User: The target is a hypervirulence associated protein TUDOR domain-containing protein from Dikarya.

Target sequence: MPASDSKIEDKHGEPINVGDTVAMKSHGGRQYGEVVDLLTTKEQTDEVGAKNPPKVLYDTQTGHRVWHNPGALVHGTDPTK

Starting nanobody, numbered sequentially rather than by an antibody scheme: QVQLQESGGGLVQPGGSLRLSCAASGRNLRYYQESWFRQAPGKEREFVATANLLSGRAFYADSVQGRFTVSRDNAKNTVYLQMNSLKPEDTAVYYCAIGRPGEYGPSYAYWGQGTQVTVSS

Structure prediction before any mutation:
Amino acid sequence: MPASDSKIEDKHGEPINVGDTVAMKSHGGRQYGEVVDLLTTKEQTDEVGAKNPPKVLYDTQTGHRVWHNPGALVHGTDPTK
Amino acid sequence: QVQLQESGGGLVQPGGSLRLSCAASGRNLRYYQESWFRQAPGKEREFVATANLLSGRAFYADSVQGRFTVSRDNAKNTVYLQMNSLKPEDTAVYYCAIGRPGEYGPSYAYWGQGTQVTVSS
Repeated sequence: MPASDSKIEDKHGEPINVGDTVAMKSHGGRQYGEVVDLLTTKEQTDEVGAKNPPKVLYDTQTGHRVWHNPGALVHGTDPTK
Repeated sequence: QVQLQESGGGLVQPGGSLRLSCAASGRNLRYYQESWFRQAPGKEREFVATANLLSGRAFYADSVQGRFTVSRDNAKNTVYLQMNSLKPEDTAVYYCAIGRPGEYGPSYAYWGQGTQVTVSS
């Protein structure tokens, strides 16, 4: 397992890696984009103002950079799947 | 804290070019989102462009797409806005701003003081 924790998986148990497209329901629709980094340490989560690793950092289709818990995400662009 | 300093504004003729610089001071900025905004007199501040460091992706407002280009010099912690084919409607004070993931333009934590760009025939 290349990840230090190997427990960074989406809602369906699929491993999340940098470069994957992930999606989540958001305010007024869907939010999806490409994973930029996996925040697995307290140092990393502190840098973004989050508390508990892990978090998934991604750039949305509208250019916003956001982070969320891995279990809130699905792969692809459709968060209902 | 983070401090931002814009430079490179000035007076140019329509069709001309300018390059704006935004030098950032601070540590651990790798996850921050850096953006350019502008404000013309009597108008609301509007988004111009974002440079997303780790992904290498840039995002532009429709009004500048194809004419403006963002780039970043990571060694100098500086973001550039290359503005080509300038039009009078590009006249504004240009601001750089930086925020943590999850912050949106008006809520970005750190803003520069702005640099005036005037495009006049």

Expert: Every structure and every effect on binding described here comes from computation, not experiment.

User: Is the variant with arginine in place of the binder's Tyr31 better, worse or the same for binding, compared with the starting design?

Expert: Better, by prediction. In CDR1, tyrosine hydrogen-bonds to the target's Asp37 and Gln44 and lies against Glu47. Arginine forms salt bridges with both acids while still resting on the target's Leu39 and Leu57, so a positive charge on a long stem seems to suit this patch. Nearby, the binder's Tyr32 gains contacts with target Glu47, while binder Arg30 loses its bridge to it. This variant becomes the reference, the best design so far, on which substitutions are made.

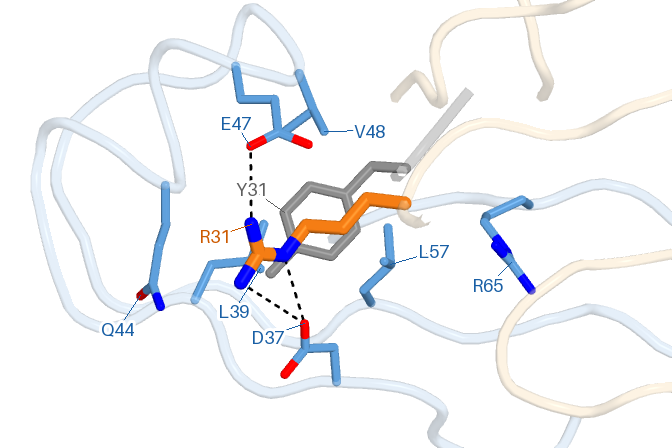
Arginine (orange) in place of Tyr31 (gray), with target residues in blue, including Asp37, Gln44 and Glu47. Throughout, dashed lines are the polar contacts of just the one model drawn; the discussion ignores those that don't recur across predictions.

User: True or false: methionine in place of Leu53 costs the binder some binding.

Expert: False; predicted binding is retained. Either residue at this CDR2 position only grazes the target's Arg65, so exchanging one hydrophobic side chain for another probably matters little. The reference stays.

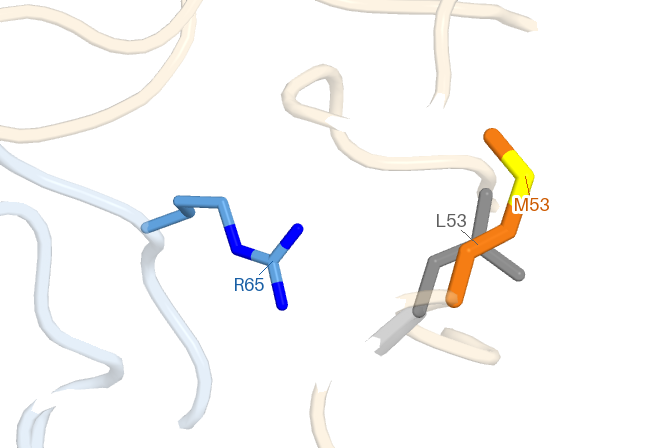
Methionine in place of Leu53, beside target Arg65.

User: With phenylalanine in place of Tyr32, glycine in place of Ser55, leucine in place of Phe59 and threonine in place of Tyr104, does the nanobody bind more tightly?

Expert: No, it is predicted to bind far less tightly. Without its hydroxyl, binder residue 32 loses a hydrogen bond to the backbone of target Glu47. In CDR2, both residue 55 and the unchanged Asn52 lose hydrogen bonds to target Asp59, and Thr104 in CDR3 makes no lasting contact. The missing polar bonds may explain the drop, but no single substitution can be blamed.

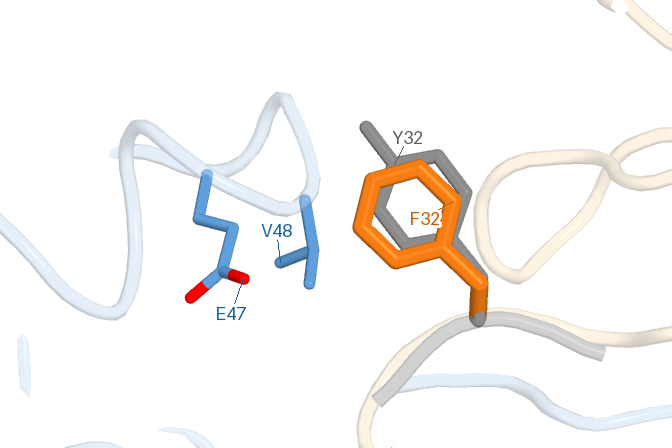
Phenylalanine in place of Tyr32, with target Glu47 and Val48.

User: What is the expected effect of valine in place of Gly102 and histidine in place of Glu103?

Expert: They are expected to diminish binding greatly. In the reference, these CDR3 residues form backbone hydrogen bonds with the target's Trp67 and His68, and the binder's Glu103 lies against both. The variant cannot be placed reliably on the target, so its contacts are unknown. A branched valine might crowd the close backbone pairing, though histidine could also be responsible.

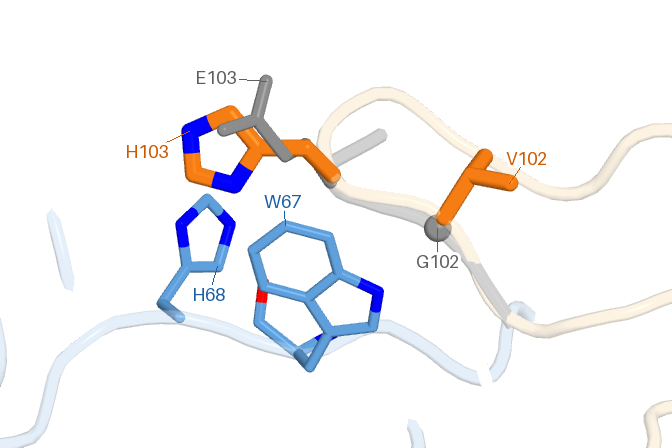
Valine in place of Gly102 and histidine in place of Glu103, with target Trp67 and His68.

User: If we put proline in place of Leu54, leucine in place of Phe59, leucine in place of Arg100 and glutamate in place of Tyr104, do we lose affinity?

Expert: Yes, predicted affinity falls. The binder's Pro54 and Leu100 keep the contacts with target Val36 and Val48, and its Glu104 gains a backbone hydrogen bond to target His64. CDR2 loosens, however: Leu59 only brushes the target, Asn52 loses its bond to target Asp59, and Arg57 loses its salt bridge to target Glu34. Those losses may outweigh the gains in CDR3.

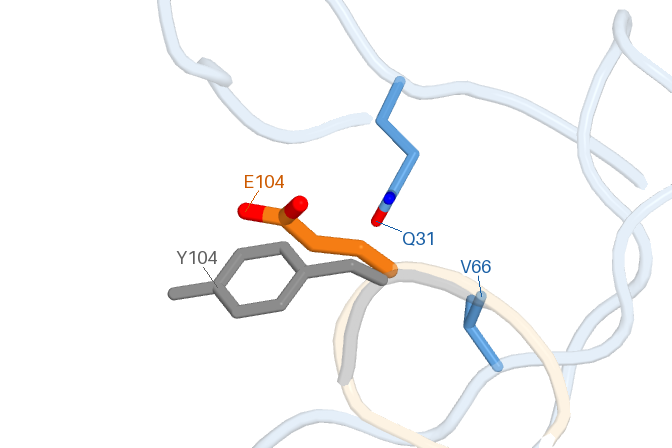
Glutamate in place of Tyr104, with target Gln31 and Val66.

User: How should a variant with phenylalanine in place of Asn52 and glutamate in place of Tyr104 be ranked?

Expert: Above the reference in predicted binding. The binder's Phe52 trades a hydrogen bond to target Asp59 for broad packing across Asp59, Gly63, His64 and Arg65. Its Glu104 again makes a backbone hydrogen bond to target His64, which tyrosine only skimmed. Covering that surface plausibly helps, though the two effects are not separated. Both substitutions join Arg31 in the reference.

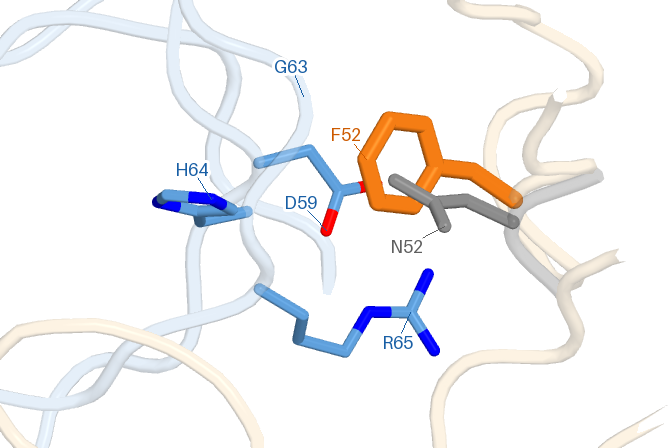
Phenylalanine in place of Asn52, with target Asp59, Gly63, His64 and Arg65.

User: Is aspartate in place of Pro101 better, worse or the same for binding?

Expert: Far worse, as modelled. This CDR3 proline nestles against the target's Val48, Leu57 and Arg65, with a backbone hydrogen bond to Trp67. No dependable bound arrangement emerges with aspartate. A charge is probably unwelcome on that largely nonpolar surface, and the loop may also need proline's rigidity.

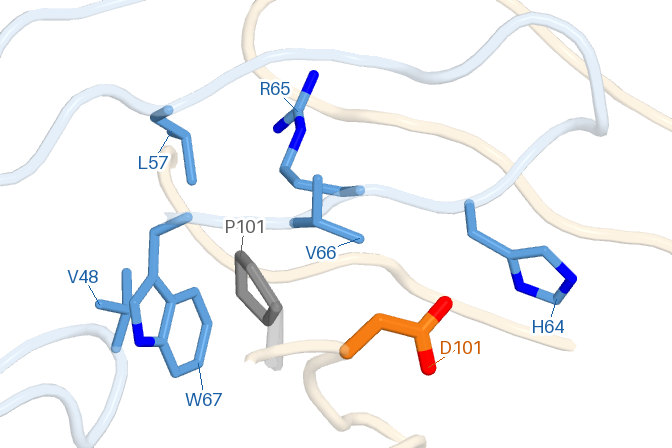
Aspartate in place of Pro101, with target residues including Val48, Leu57, Arg65 and Trp67.

User: True or false: phenylalanine in place of Leu53, with alanine in place of Gly102, costs some binding.

Expert: True, some predicted binding is lost. Both positions keep their backbone hydrogen bonds, to target Arg65 and Trp67 respectively, and the only loss is the packing of binder Arg31 against target Glu47. The contacts do not really explain this result.

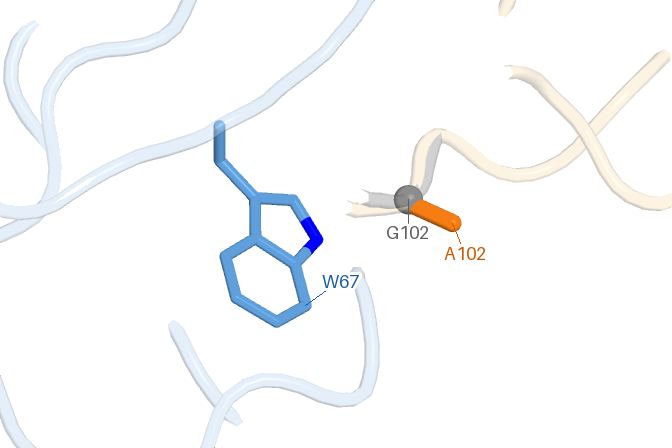
Alanine in place of Gly102, beside target Trp67.

User: Does the variant with methionine in place of Leu53 and aspartate in place of Gly56 bind more tightly than the reference?

Expert: No, about as tightly, by prediction. Binder residue 53 now has a backbone hydrogen bond to target Arg65, which methionine preserves. Residue 56, also in CDR2, has no stable target contact either way, which may be why a charge is tolerated. The binder's Arg31 and Gln33 shed some packing without evident cost. The reference stays.

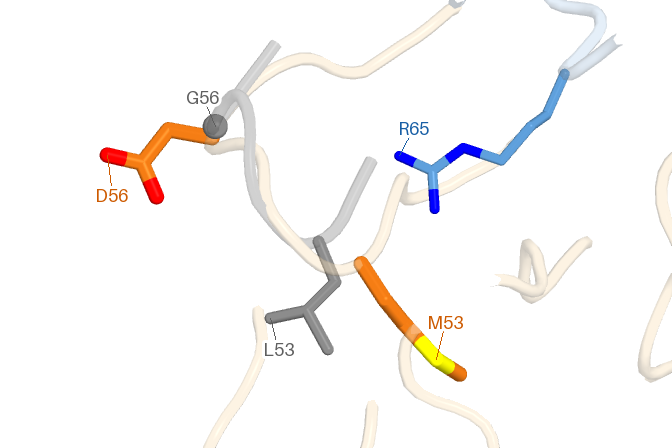
Methionine in place of Leu53 and aspartate in place of Gly56, with target Arg65.

User: What is the expected effect of lysine in place of Arg100?

Expert: Essentially no effect on binding is expected. Both residues lean on the target's Val48 from CDR3, and both offer a long aliphatic stem with a positive tip, which presumably makes them interchangeable. The reference keeps arginine.

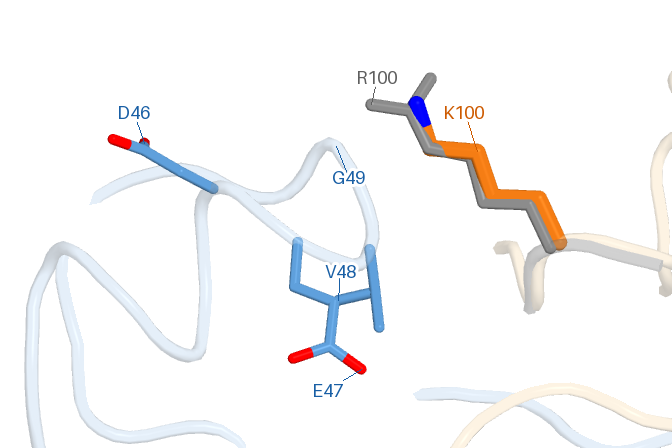
Lysine in place of Arg100, with target Asp46, Glu47, Val48 and Gly49.

User: If we put tyrosine in place of Arg100 and asparagine in place of Pro106, do we lose affinity?

Expert: Yes, computed affinity falls sharply. The binder's Tyr100 gives up target Val48 and hardly reaches Glu47. Its Asn106 exchanges packing against target His64 for a hydrogen bond to the backbone of Arg65, and CDR1 loses packing too. New hydrogen bonds apparently fail to make up for the looser fit.

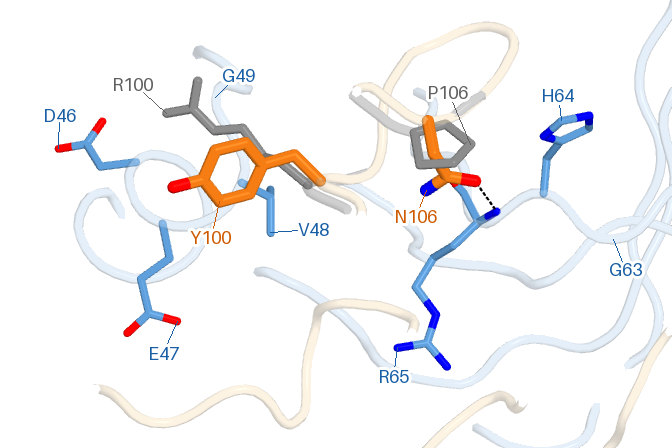
Tyrosine in place of Arg100 and asparagine in place of Pro106, with target residues including Glu47, Val48, His64 and Arg65.

User: How does a variant rank with leucine in place of Phe52, tryptophan in place of both Leu54 and Phe59, and alanine in place of Gly105?

Expert: Far below the reference in predicted binding. The three original CDR2 side chains cover the target's Val36, Asp59 and Thr62 through Arg65, while Gly105 in CDR3 lightly touches the strand around target His64. The variant has no trustworthy modelled position. Two bulky tryptophans might overcrowd the surface, but that is conjecture.

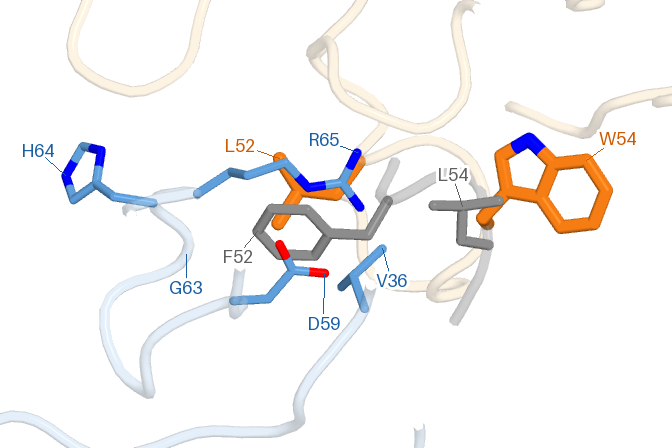
Leucine in place of Phe52 and tryptophan in place of Leu54, with target residues including Val36, Asp59 and Arg65.

User: Is leucine in place of Phe52, on its own, better, worse or the same?

Expert: About the same in predicted binding. Leucine still covers the target's Asp59, Gly63 and Arg65, though not His64, and binder Leu54 now reaches target Arg65. An aromatic ring thus seems unnecessary, and the previous drop probably involves the other substitutions. The reference keeps phenylalanine.

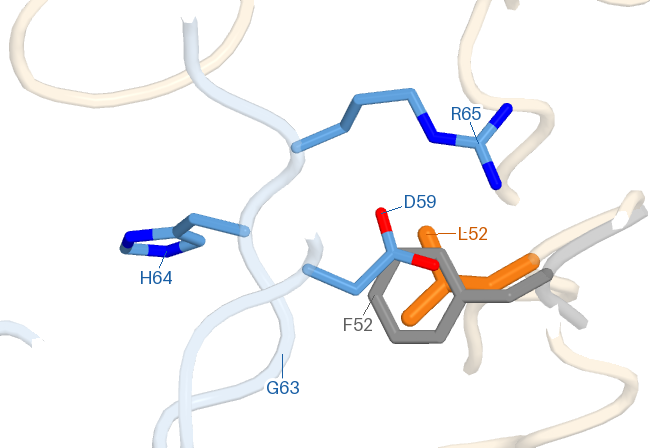
Leucine in place of Phe52, with target Asp59, Gly63, His64 and Arg65.

User: True or false: glycine in place of Leu54, with arginine in place of Glu104, costs some binding.

Expert: True, and the predicted loss is large. Glycine has no side chain to cover the target's Val36. The binder's Arg104 hydrogen-bonds to and lies against target His64, but its Gln33 loses hold of target Gly63 and His64. The missing hydrophobic contact, the reversed charge or both could be responsible.

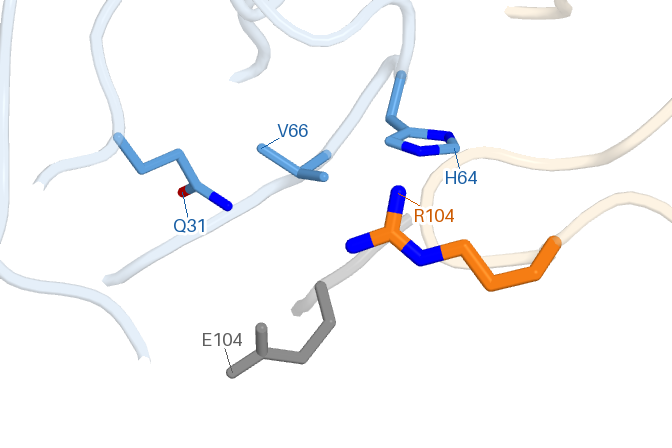
Arginine in place of Glu104, with the old binder overlaid on the new pose, near target Gln31, His64 and Val66.

User: Does asparagine in place of Arg100 make the nanobody bind more tightly?

Expert: No, far less tightly, as modelled. Asparagine scarcely reaches the target's Glu47 and Val48, whereas arginine rests against Val48. Since lysine is tolerated, the position seems to favor a long, flexible stem, and positive charge may help near the target's acidic residues.

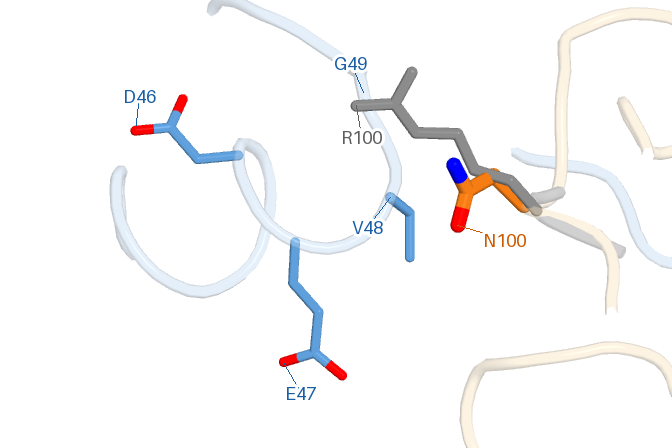
Asparagine in place of Arg100, with target Asp46, Glu47, Val48 and Gly49.

User: What is the expected effect of isoleucine in place of Asn28, methionine in place of Leu53, lysine in place of Arg100 and glutamine in place of Ala109?

Expert: They are expected to enhance binding. The binder's Met53 and Lys100, each neutral when tried alone, preserve the contacts with target Arg65 and Val48. Residues 28 in CDR1 and 109 in CDR3 have no persistent target contact before or after, and binder Gln33 loses some packing. The contacts leave the gain unexplained, and all four substitutions enter the reference together.

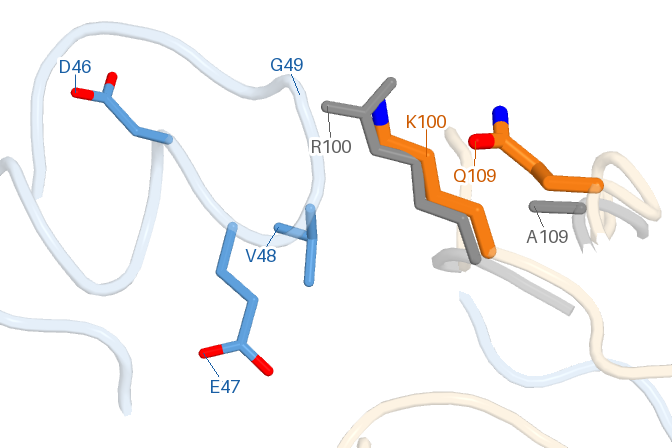
Lysine in place of Arg100 and glutamine in place of Ala109, with target Asp46 through Gly49.

User: Which design is best overall?

Expert: That variant, which is predicted to bind far better than the starting design. It carries Ile28, Arg31, Phe52, Met53, Lys100, Glu104 and Gln109.

Final sequence: QVQLQESGGGLVQPGGSLRLSCAASGRILRRYQESWFRQAPGKEREFVATAFMLSGRAFYADSVQGRFTVSRDNAKNTVYLQMNSLKPEDTAVYYCAIGKPGEEGPSYQYWGQGTQVTVSS

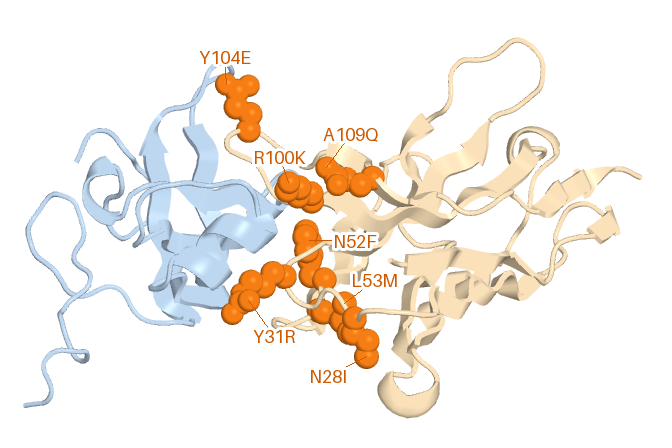
The final complex, with the target pale blue, the binder pale orange and side chains that differ from the start as orange spheres.

User: What does this target want from a binder?

Expert: In CDR1, the predictions favor arginine at 31, bridging the target's Asp37 and Glu47, beside Tyr32 and Gln33, which hydrogen-bond to the target's backbone. In CDR2, they favor phenylalanine or leucine at 52, over target Asp59, Gly63 and Arg65. The best design also keeps Leu54 on target Val36, Ser55 bonded to target Asp59, Arg57 paired with target Glu34 and Phe59 on target Thr62 and Gly63, though none of these is tested alone.

In CDR3, they favor arginine or lysine at 100 and proline at 101, both against target Val48, followed by Gly102, Glu103 and Glu104, with backbone hydrogen bonds along the target strand from His64 to His68. They argue against a short polar residue at 100 and an acid at 101. Less certainly, because the evidence comes from combined substitutions, they also disfavor enlarging Gly102, removing the hydroxyls at 32 and 55, and either stripping down or greatly enlarging the hydrophobic side chains of CDR2.